Q: What is the target, and where is its site?

A: It is the S4 RNA-binding domain of YtzG, an uncharacterized RNA pseudouridine synthase from Bacillus subtilis. The site spans a helix face, neighboring loops and a little of a strand.

Q: Here is the target sequence: MRLDKLLANSGYGSRKEVKAVVKAGAVMIDGKPAKDVKEHVDPDTQEVTVYGEPVDYREFIYLMM

The starting binder is an antibody Fv: VH: QVQLVQSGAEVKKPGASVKVSCKAFGYDVTRRVMHWVRQAPGQGLEWVGWISFYLGETNYAQKFQGRVTMTRDTSISTAYMELSRLRSDDTAVYYCARFNGPRAAFDIWGQGTMVTVSS VL: DIQMTQSPSSVSASVGDRVTIACRASESIDILLNWYQQRPGKAPQLLIYAADRLQSGVPSRFSGSGSGTDFTLTINSLQPEDFATYYCQQGYSSPATFGGGTKLEIK

Modelled complex:
Amino acid sequence: MRLDKLLANSGYGSRKEVKAVVKAGAVMIDGKPAKDVKEHVDPDTQEVTVYGEPVDYREFIYLMM
Amino acid sequence: QVQLVQSGAEVKKPGASVKVSCKAFGYDVTRRVMHWVRQAPGQGLEWVGWISFYLGETNYAQKFQGRVTMTRDTSISTAYMELSRLRSDDTAVYYCARFNGPRAAFDIWGQGTMVTVSS
Amino acid sequence: DIQMTQSPSSVSASVGDRVTIACRASESIDILLNWYQQRPGKAPQLLIYAADRLQSGVPSRFSGSGSGTDFTLTINSLQPEDFATYYCQQGYSSPATFGGGTKLEIK
Repeated sequence: MRLDKLLANSGYGSRKEVKAVVKAGAVMIDGKPAKDVKEHVDPDTQEVTVYGEPVDYREFIYLMM
Repeated sequence: QVQLVQSGAEVKKPGASVKVSCKAFGYDVTRRVMHWVRQAPGQGLEWVGWISFYLGETNYAQKFQGRVTMTRDTSISTAYMELSRLRSDDTAVYYCARFNGPRAAFDIWGQGTMVTVSS
Repeated sequence: DIQMTQSPSSVSASVGDRVTIACRASESIDILLNWYQQRPGKAPQLLIYAADRLQSGVPSRFSGSGSGTDFTLTINSLQPEDFATYYCQQGYSSPATFGGGTKLEIK
């Protein structure tokens, strides 16, 4: 899925907030800085963090098990 | 209810060490970090450093390098900050704070621990 | 390190007044600027994140603006509970850095 969609669905407010944290180099995909907000990620196989904090979408999947 | 609960006030003499604890309630700490911020009486906020619960990685402000040690015990959701070779200008309230990555902000703060260093 | 400069350092105002507090970063932090309120004897509390987003439970009389290096916090129709010290803080890079604070006192 697109990185910006993942972050928006995980509670990252507005589009400008998402762009700011990506521009700051704070979004990591498997430990590497994300290149842009439109980059594709697989949240089931790749780890996404923002300032070292995991993206919360996996909490929903975990609770449904 | 998400909260951070810190250990009680400490009075120390110059040259001693102090260890402050911060216990997290209401969220999973296992892959998160804890920050420490201090405030001298009548002064502003000063960042001390952070520790990650995941692998125990730390990052300290330059002025505290060599005097601060941060540790954690994930099994009891508790972070620790130890400051050694205390001097009078280390007198401050020490806060732990959770950094919310999505918001890039400290959204939850402990109640603070007063550390008084006096002769 | 990114240095944060707040002004004024203190302000006296009356209930019902409009107050504006400024914060300047030594280099661009985009919109990643936060505001905290600290009442006497209490821990800081997050008011505003990402320059203009209100934290949950914060009254709408608080607003923030700015991007890049220049930011403001505005309190409309000041209430008795708003007499506190206000801090800005950049969330852009490590180490986290705070402004020197603005003490808001009752006139």

How should I read the trials?

A: Each makes a substitution in the parent, the best design so far. All structures and effects on binding come from computation, not experiment. Numbering runs sequentially along each chain, rather than following an antibody scheme.

Q: Does VL G91L improve predicted binding?

A: Yes, it goes up greatly, and this becomes the parent. The starting design has no reliable placement on the target, whereas VL L91 makes a backbone hydrogen bond to target Y51. Glycine has the same backbone groups, so leucine may help by steadying CDR-L3 in a suitable shape.

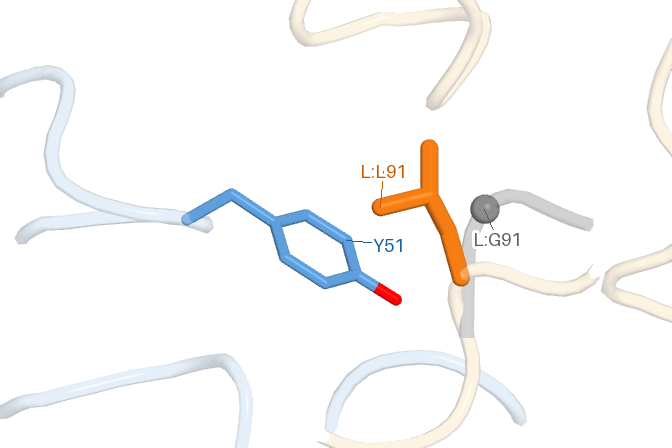
VL G91L is shown beside target Y51, with the old side chain gray, the new one orange and the target's residues blue. Only one of the repeated predictions is pictured each time, with dashes for its possible hydrogen bonds; the text goes by what most predictions agree on, which may be fewer bonds.

Q: True or false: with VH Y54N, predicted binding falls below the parent's.

A: True, it is predicted to bind less well, so the parent stays. This CDR-H2 tyrosine hydrogen-bonds to target E47 and rests against target P54. Asparagine keeps only the proline contact, probably being too short to reach the glutamate. VH V33 also loses touch with target G52, and VL D30 with target K23.

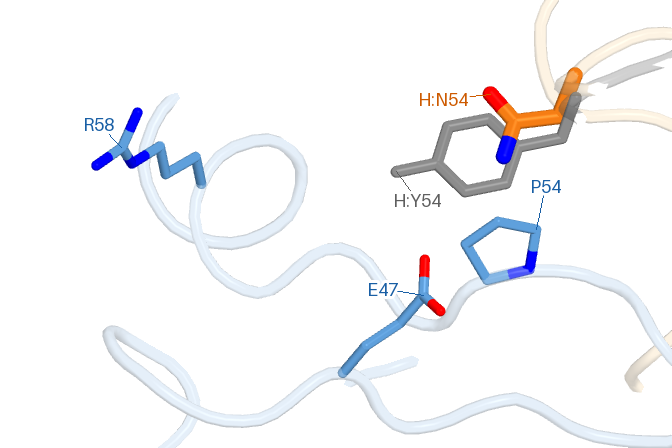
VH Y54N is shown with target E47, P54 and R58.

Q: Could VH R32W give a tighter hold?

A: No, the modelled hold is far looser, and arginine stays. In CDR-H1, VH R32 forms a salt bridge with target E53. Tryptophan is bulky and cannot supply that charge, which may be why this variant cannot be placed with confidence.

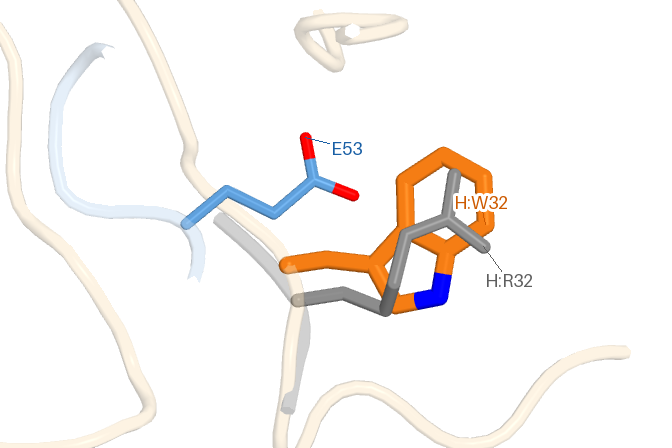
VH R32W is shown with target E53.

Q: Choose one label for VH R32Y: beneficial, detrimental or neutral.

A: Strongly detrimental in the prediction, so it is dropped. The parent's salt bridge to target E53 again gives way to an uncertain binding arrangement. Tyrosine can donate a hydrogen bond, but that apparently cannot replace arginine's charge and reach.

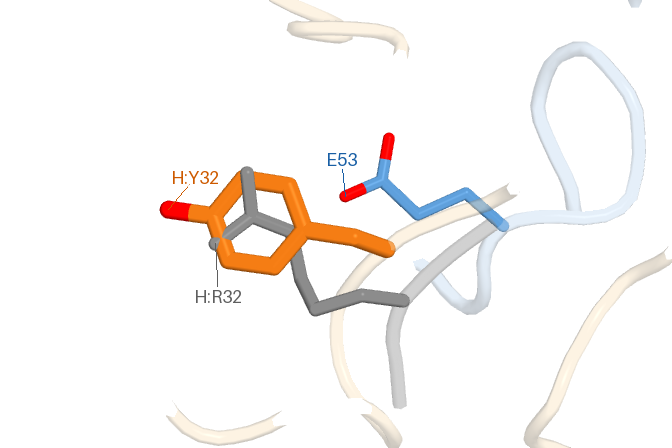
VH R32Y is shown with target E53.

Q: How would binding shift with VL I31Y?

A: It is predicted to weaken, so isoleucine stays. VL I31, in CDR-L1, lies against K16, E17 and A20 on the target helix, while tyrosine touches only K16. VH S52 gains a hydrogen bond to the backbone of target G52, but VL D30 and VL Y92 both lose target K23. The larger ring seems to disturb the fit along the helix.

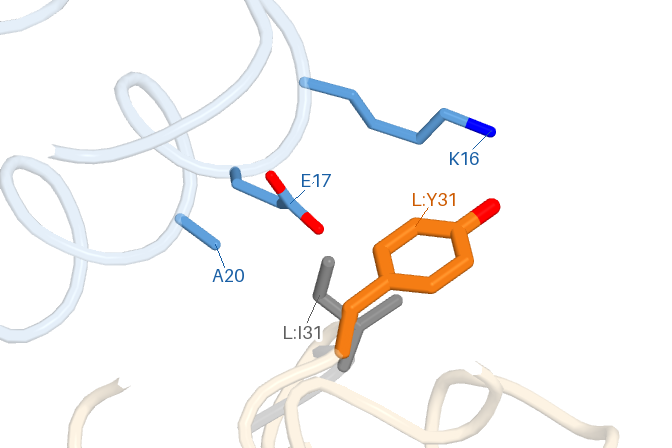
VL I31Y is shown with target K16, E17 and A20.

Q: Is VL L91W likely to harm binding?

A: Yes, it is predicted to be harmful, and leucine stays. Tryptophan keeps the backbone hydrogen bond to target Y51 and adds packing there, but VL D30 loses contact with target K23. Accommodating the big ring may cost more elsewhere than it gains locally.

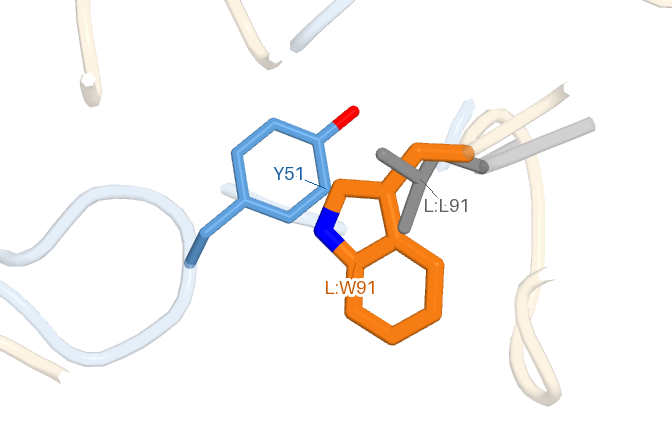
VL L91W is shown with target Y51.

Q: Does VH R32N make the binder bind better?

A: No, predicted binding is far worse, and the parent stands. Without the arginine that pairs with target E53, no dependable pose emerges. A small polar residue fares like the aromatics, which points to lost charge more than excess bulk.

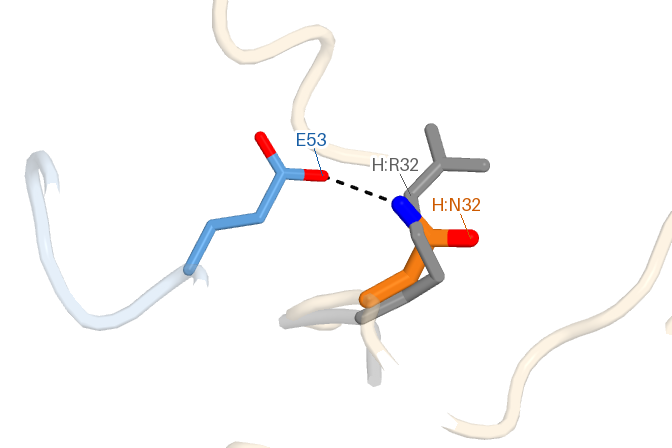
VH R32N is shown with target E53.

Q: True or false: with VH P102F, the binder is no longer expected to match the parent.

A: False, it is expected to bind about as well, and the parent is kept. Both proline and phenylalanine at this CDR-H3 position sit against target G11 and Y12. There appears to be room for a ring, but little to gain from it.

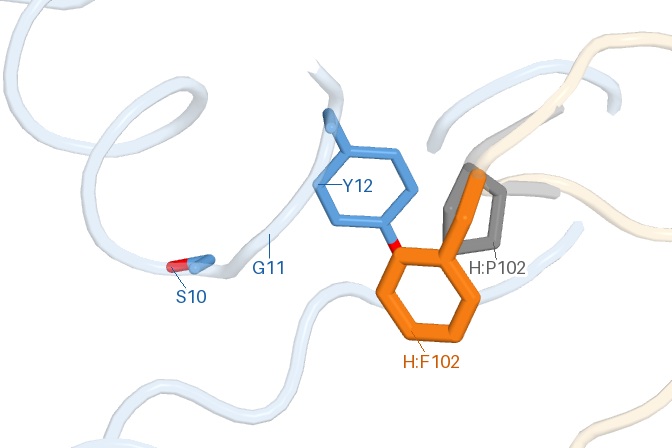
VH P102F is shown with target S10, G11 and Y12.

Q: Could VH F99L tighten the hold?

A: Yes, the computed hold is tighter, making this the new parent. Leucine in this CDR-H3 position meets target Y51 and E53, just as phenylalanine does, so the contacts do not explain the gain. A smaller, more flexible side chain may simply fit more easily.

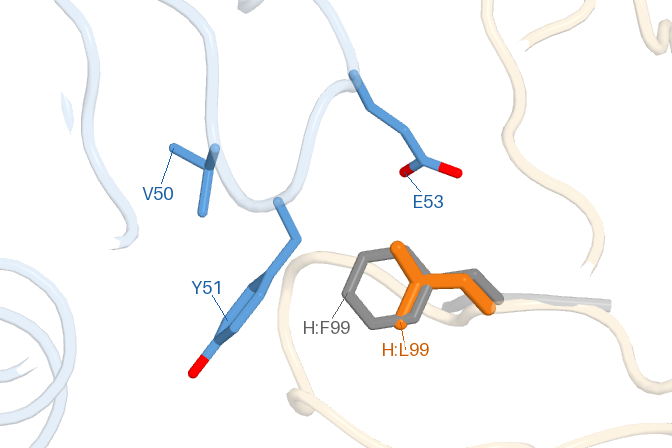
VH F99L is shown with target V50, Y51 and E53.

Q: On this parent, is VH Y54N beneficial, detrimental or neutral?

A: It is predicted to be severely detrimental, so tyrosine stays. Here VH Y54 hydrogen-bonds to target E47 and lies against both that residue and target P54. With asparagine, the binder has no convincing placement. Both trials of this substitution suggest that the ring's reach and hydroxyl matter.

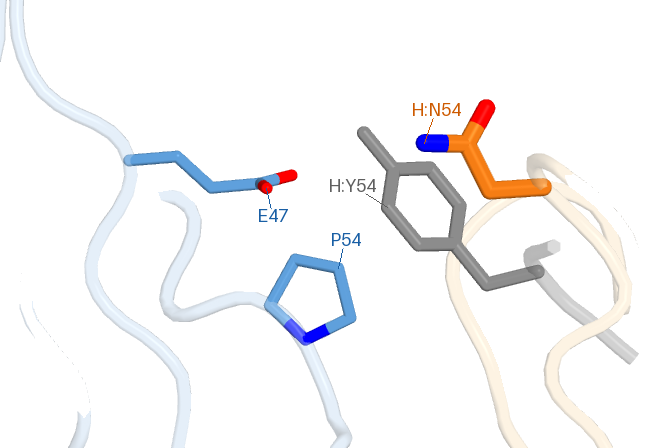
VH Y54N is shown with target E47 and P54.

Q: How would binding shift if the binder took on VH V33D?

A: It is expected to weaken greatly, and valine remains. In CDR-H1, VH V33 nestles against target G52 and E53 and makes a backbone hydrogen bond to the latter. Aspartate leaves the pose uncertain, plausibly because it puts a negative charge beside that glutamate.

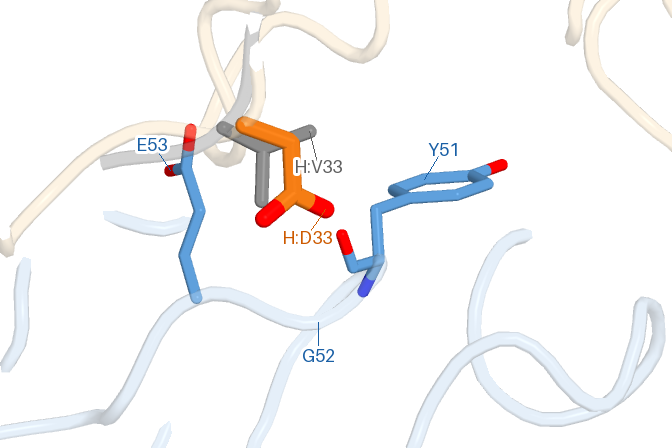
VH V33D is shown with target Y51, G52 and E53.

Q: Is VL L91F likely to be harmful?

A: Yes, very harmful by the prediction, so it is set aside. Like leucine in this parent, phenylalanine has both packing and a backbone hydrogen bond with target Y51. The losses lie elsewhere: VH Y54's hydrogen bond to target E47, and VH L99's contact with target E53. As with tryptophan, a ring here may shift the wider interface.

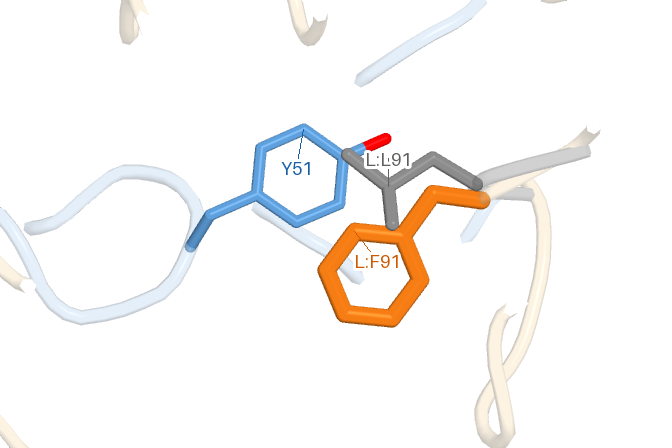
VL L91F is shown with target Y51.

Q: Does VH L55K improve binding?

A: Yes, predicted binding goes up, and lysine joins the parent. Leucine at this CDR-H2 position has no consistent target contact, whereas lysine forms a salt bridge with target E47. The gain could come from that pairing or from replacing an unused hydrophobic side chain with a polar one.

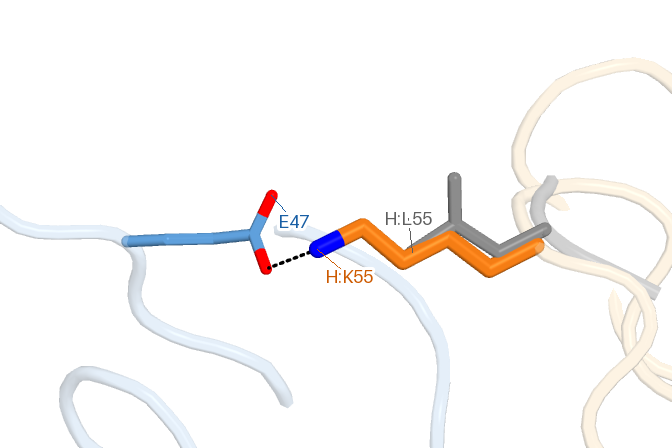
VH L55K is shown with target E47.

Q: True or false: with VH G101S, predicted binding falls below the parent's.

A: False, it is predicted to bind better, and serine is carried forward. The CDR-H3 glycine only grazes target Y12, V50, Y51 and E53. Serine hydrogen-bonds to target Y12 and E53 and fits against target V50 and E53. Its small polar side chain seems to fill a gap between hydrogen-bonding partners.

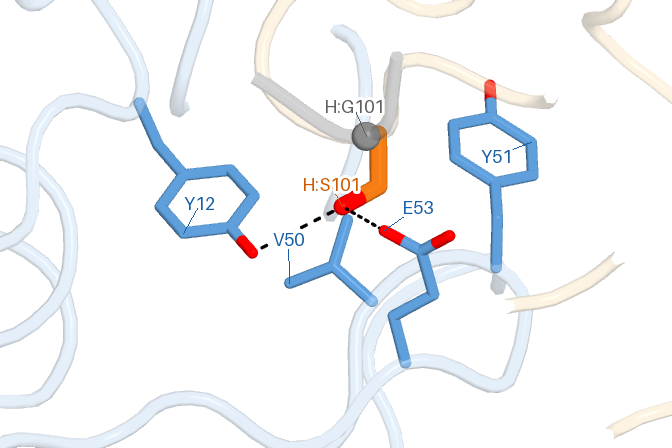
VH G101S is shown with target Y12, V50, Y51 and E53.

Q: Could VH V33Q give a tighter hold?

A: No, the modelled hold is looser, so valine stays. Glutamine keeps the backbone hydrogen bond to target E53 and adds a bond to the backbone of target Y51, but loses valine's packing against target G52 and E53. Together with the aspartate result, this suggests that a compact nonpolar fit matters more here than added polarity.

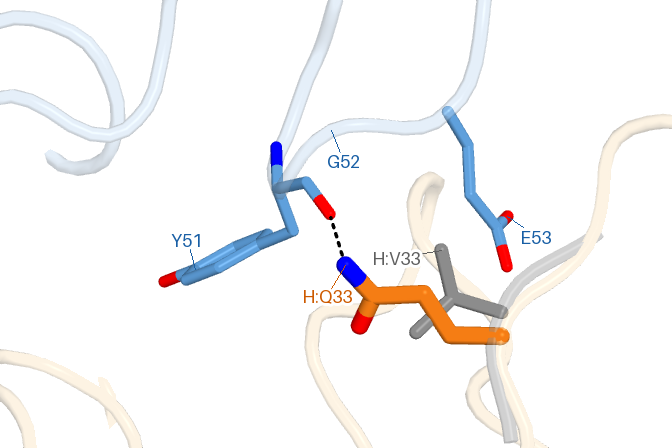
VH V33Q is shown with target Y51, G52 and E53.

Q: Which label suits VH K55N: beneficial, detrimental or neutral?

A: Neutral in the prediction, and the parent keeps lysine. Asparagine gives up the salt bridge to target E47 and finds no lasting contact. The bridge therefore seems dispensable, and lysine's advantage over leucine may owe more to polarity.

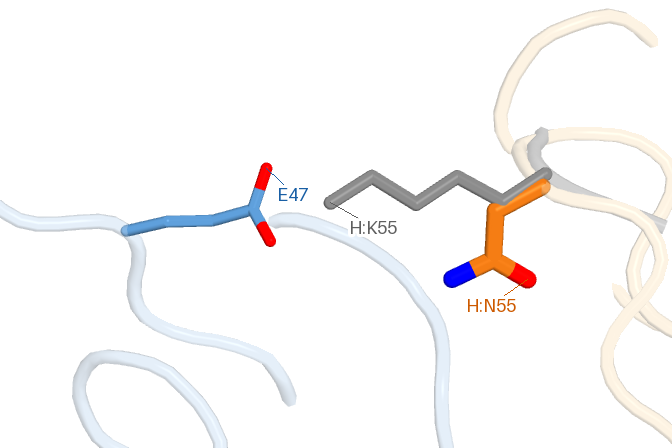
VH K55N is shown with target E47.

Q: How would binding shift with VL Y92E?

A: It is predicted to weaken sharply, so tyrosine stays. In CDR-L3, VL Y92 leans on target K23 and A24, while glutamate retains only A24. It forms no salt bridge with the nearby lysine, so an uncompensated charge at the interface may be the cost.

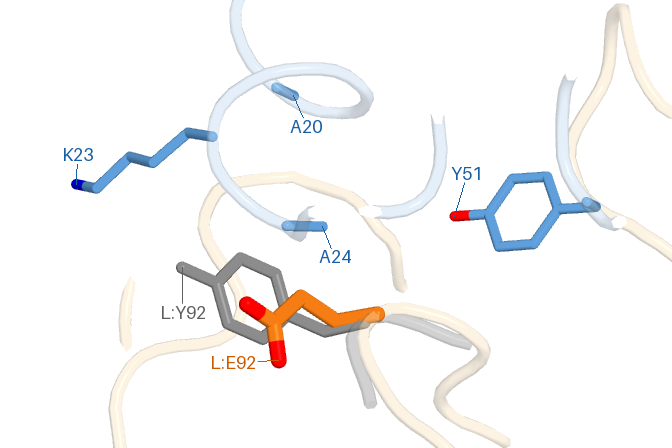
VL Y92E is shown with target A20, K23, A24 and Y51.

Q: Is VL Y92A likely to harm binding?

A: No, it is predicted to be about neutral, and the parent is unchanged. Alanine loses target K23 and only brushes target A24. Tyrosine's packing thus looks unnecessary, which suggests that glutamate's penalty comes from its charge rather than the missing ring.

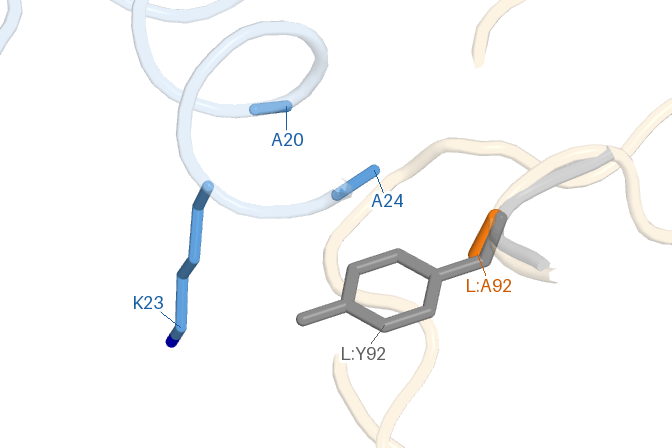
VL Y92A is shown with target A20, K23 and A24.

Q: Which design ranks best overall?

A: The one carrying VL G91L + VH F99L + VH L55K + VH G101S. It is predicted to bind far better than the start, with a confidently modelled interface.

Its sequence is: VH: QVQLVQSGAEVKKPGASVKVSCKAFGYDVTRRVMHWVRQAPGQGLEWVGWISFYKGETNYAQKFQGRVTMTRDTSISTAYMELSRLRSDDTAVYYCARLNSPRAAFDIWGQGTMVTVSS VL: DIQMTQSPSSVSASVGDRVTIACRASESIDILLNWYQQRPGKAPQLLIYAADRLQSGVPSRFSGSGSGTDFTLTINSLQPEDFATYYCQQLYSSPATFGGGTKLEIK

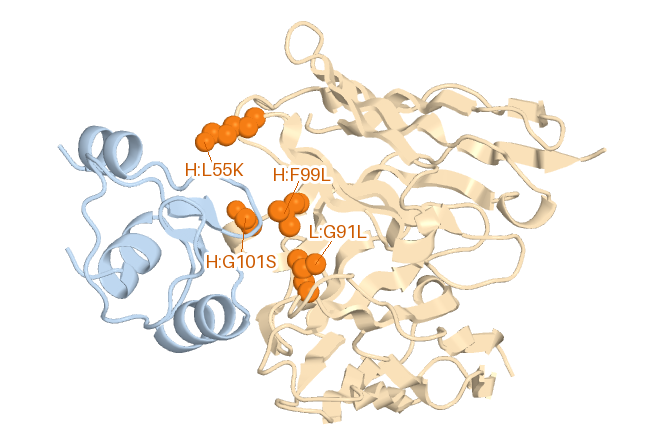
The whole final complex is shown with the target pale blue, the binder pale orange and the side chains that differ from the start as orange spheres.

Q: What does this target want from a binder?

A: The predictions favor a close fit around the target loop from Y51 to P54. That means positive arginine at VH 32 for target E53, compact valine at VH 33, and small, hydrogen-bonding serine at VH 101 between target Y12 and E53. Beside target Y51, they prefer leucine to the aromatics tried at VL 91 and VH 99. Tyrosine at VH 54 spans target E47 and P54, while VH 55 does about equally well with polar lysine or asparagine.

Along the target helix, they favor isoleucine over tyrosine at VL 31. The final model also has salt bridges from VL D30 to target K23 and from VL R53 to target E17, though no trial substitutes either residue. VH 102 tolerates phenylalanine, and VL 92 tolerates alanine.

The predictions argue against losing the charge at VH 32, shortening VH 54, leaving glycine at VL 91, putting rings at VL 31 or VL 91, and placing acidic side chains at VH 33 or VL 92.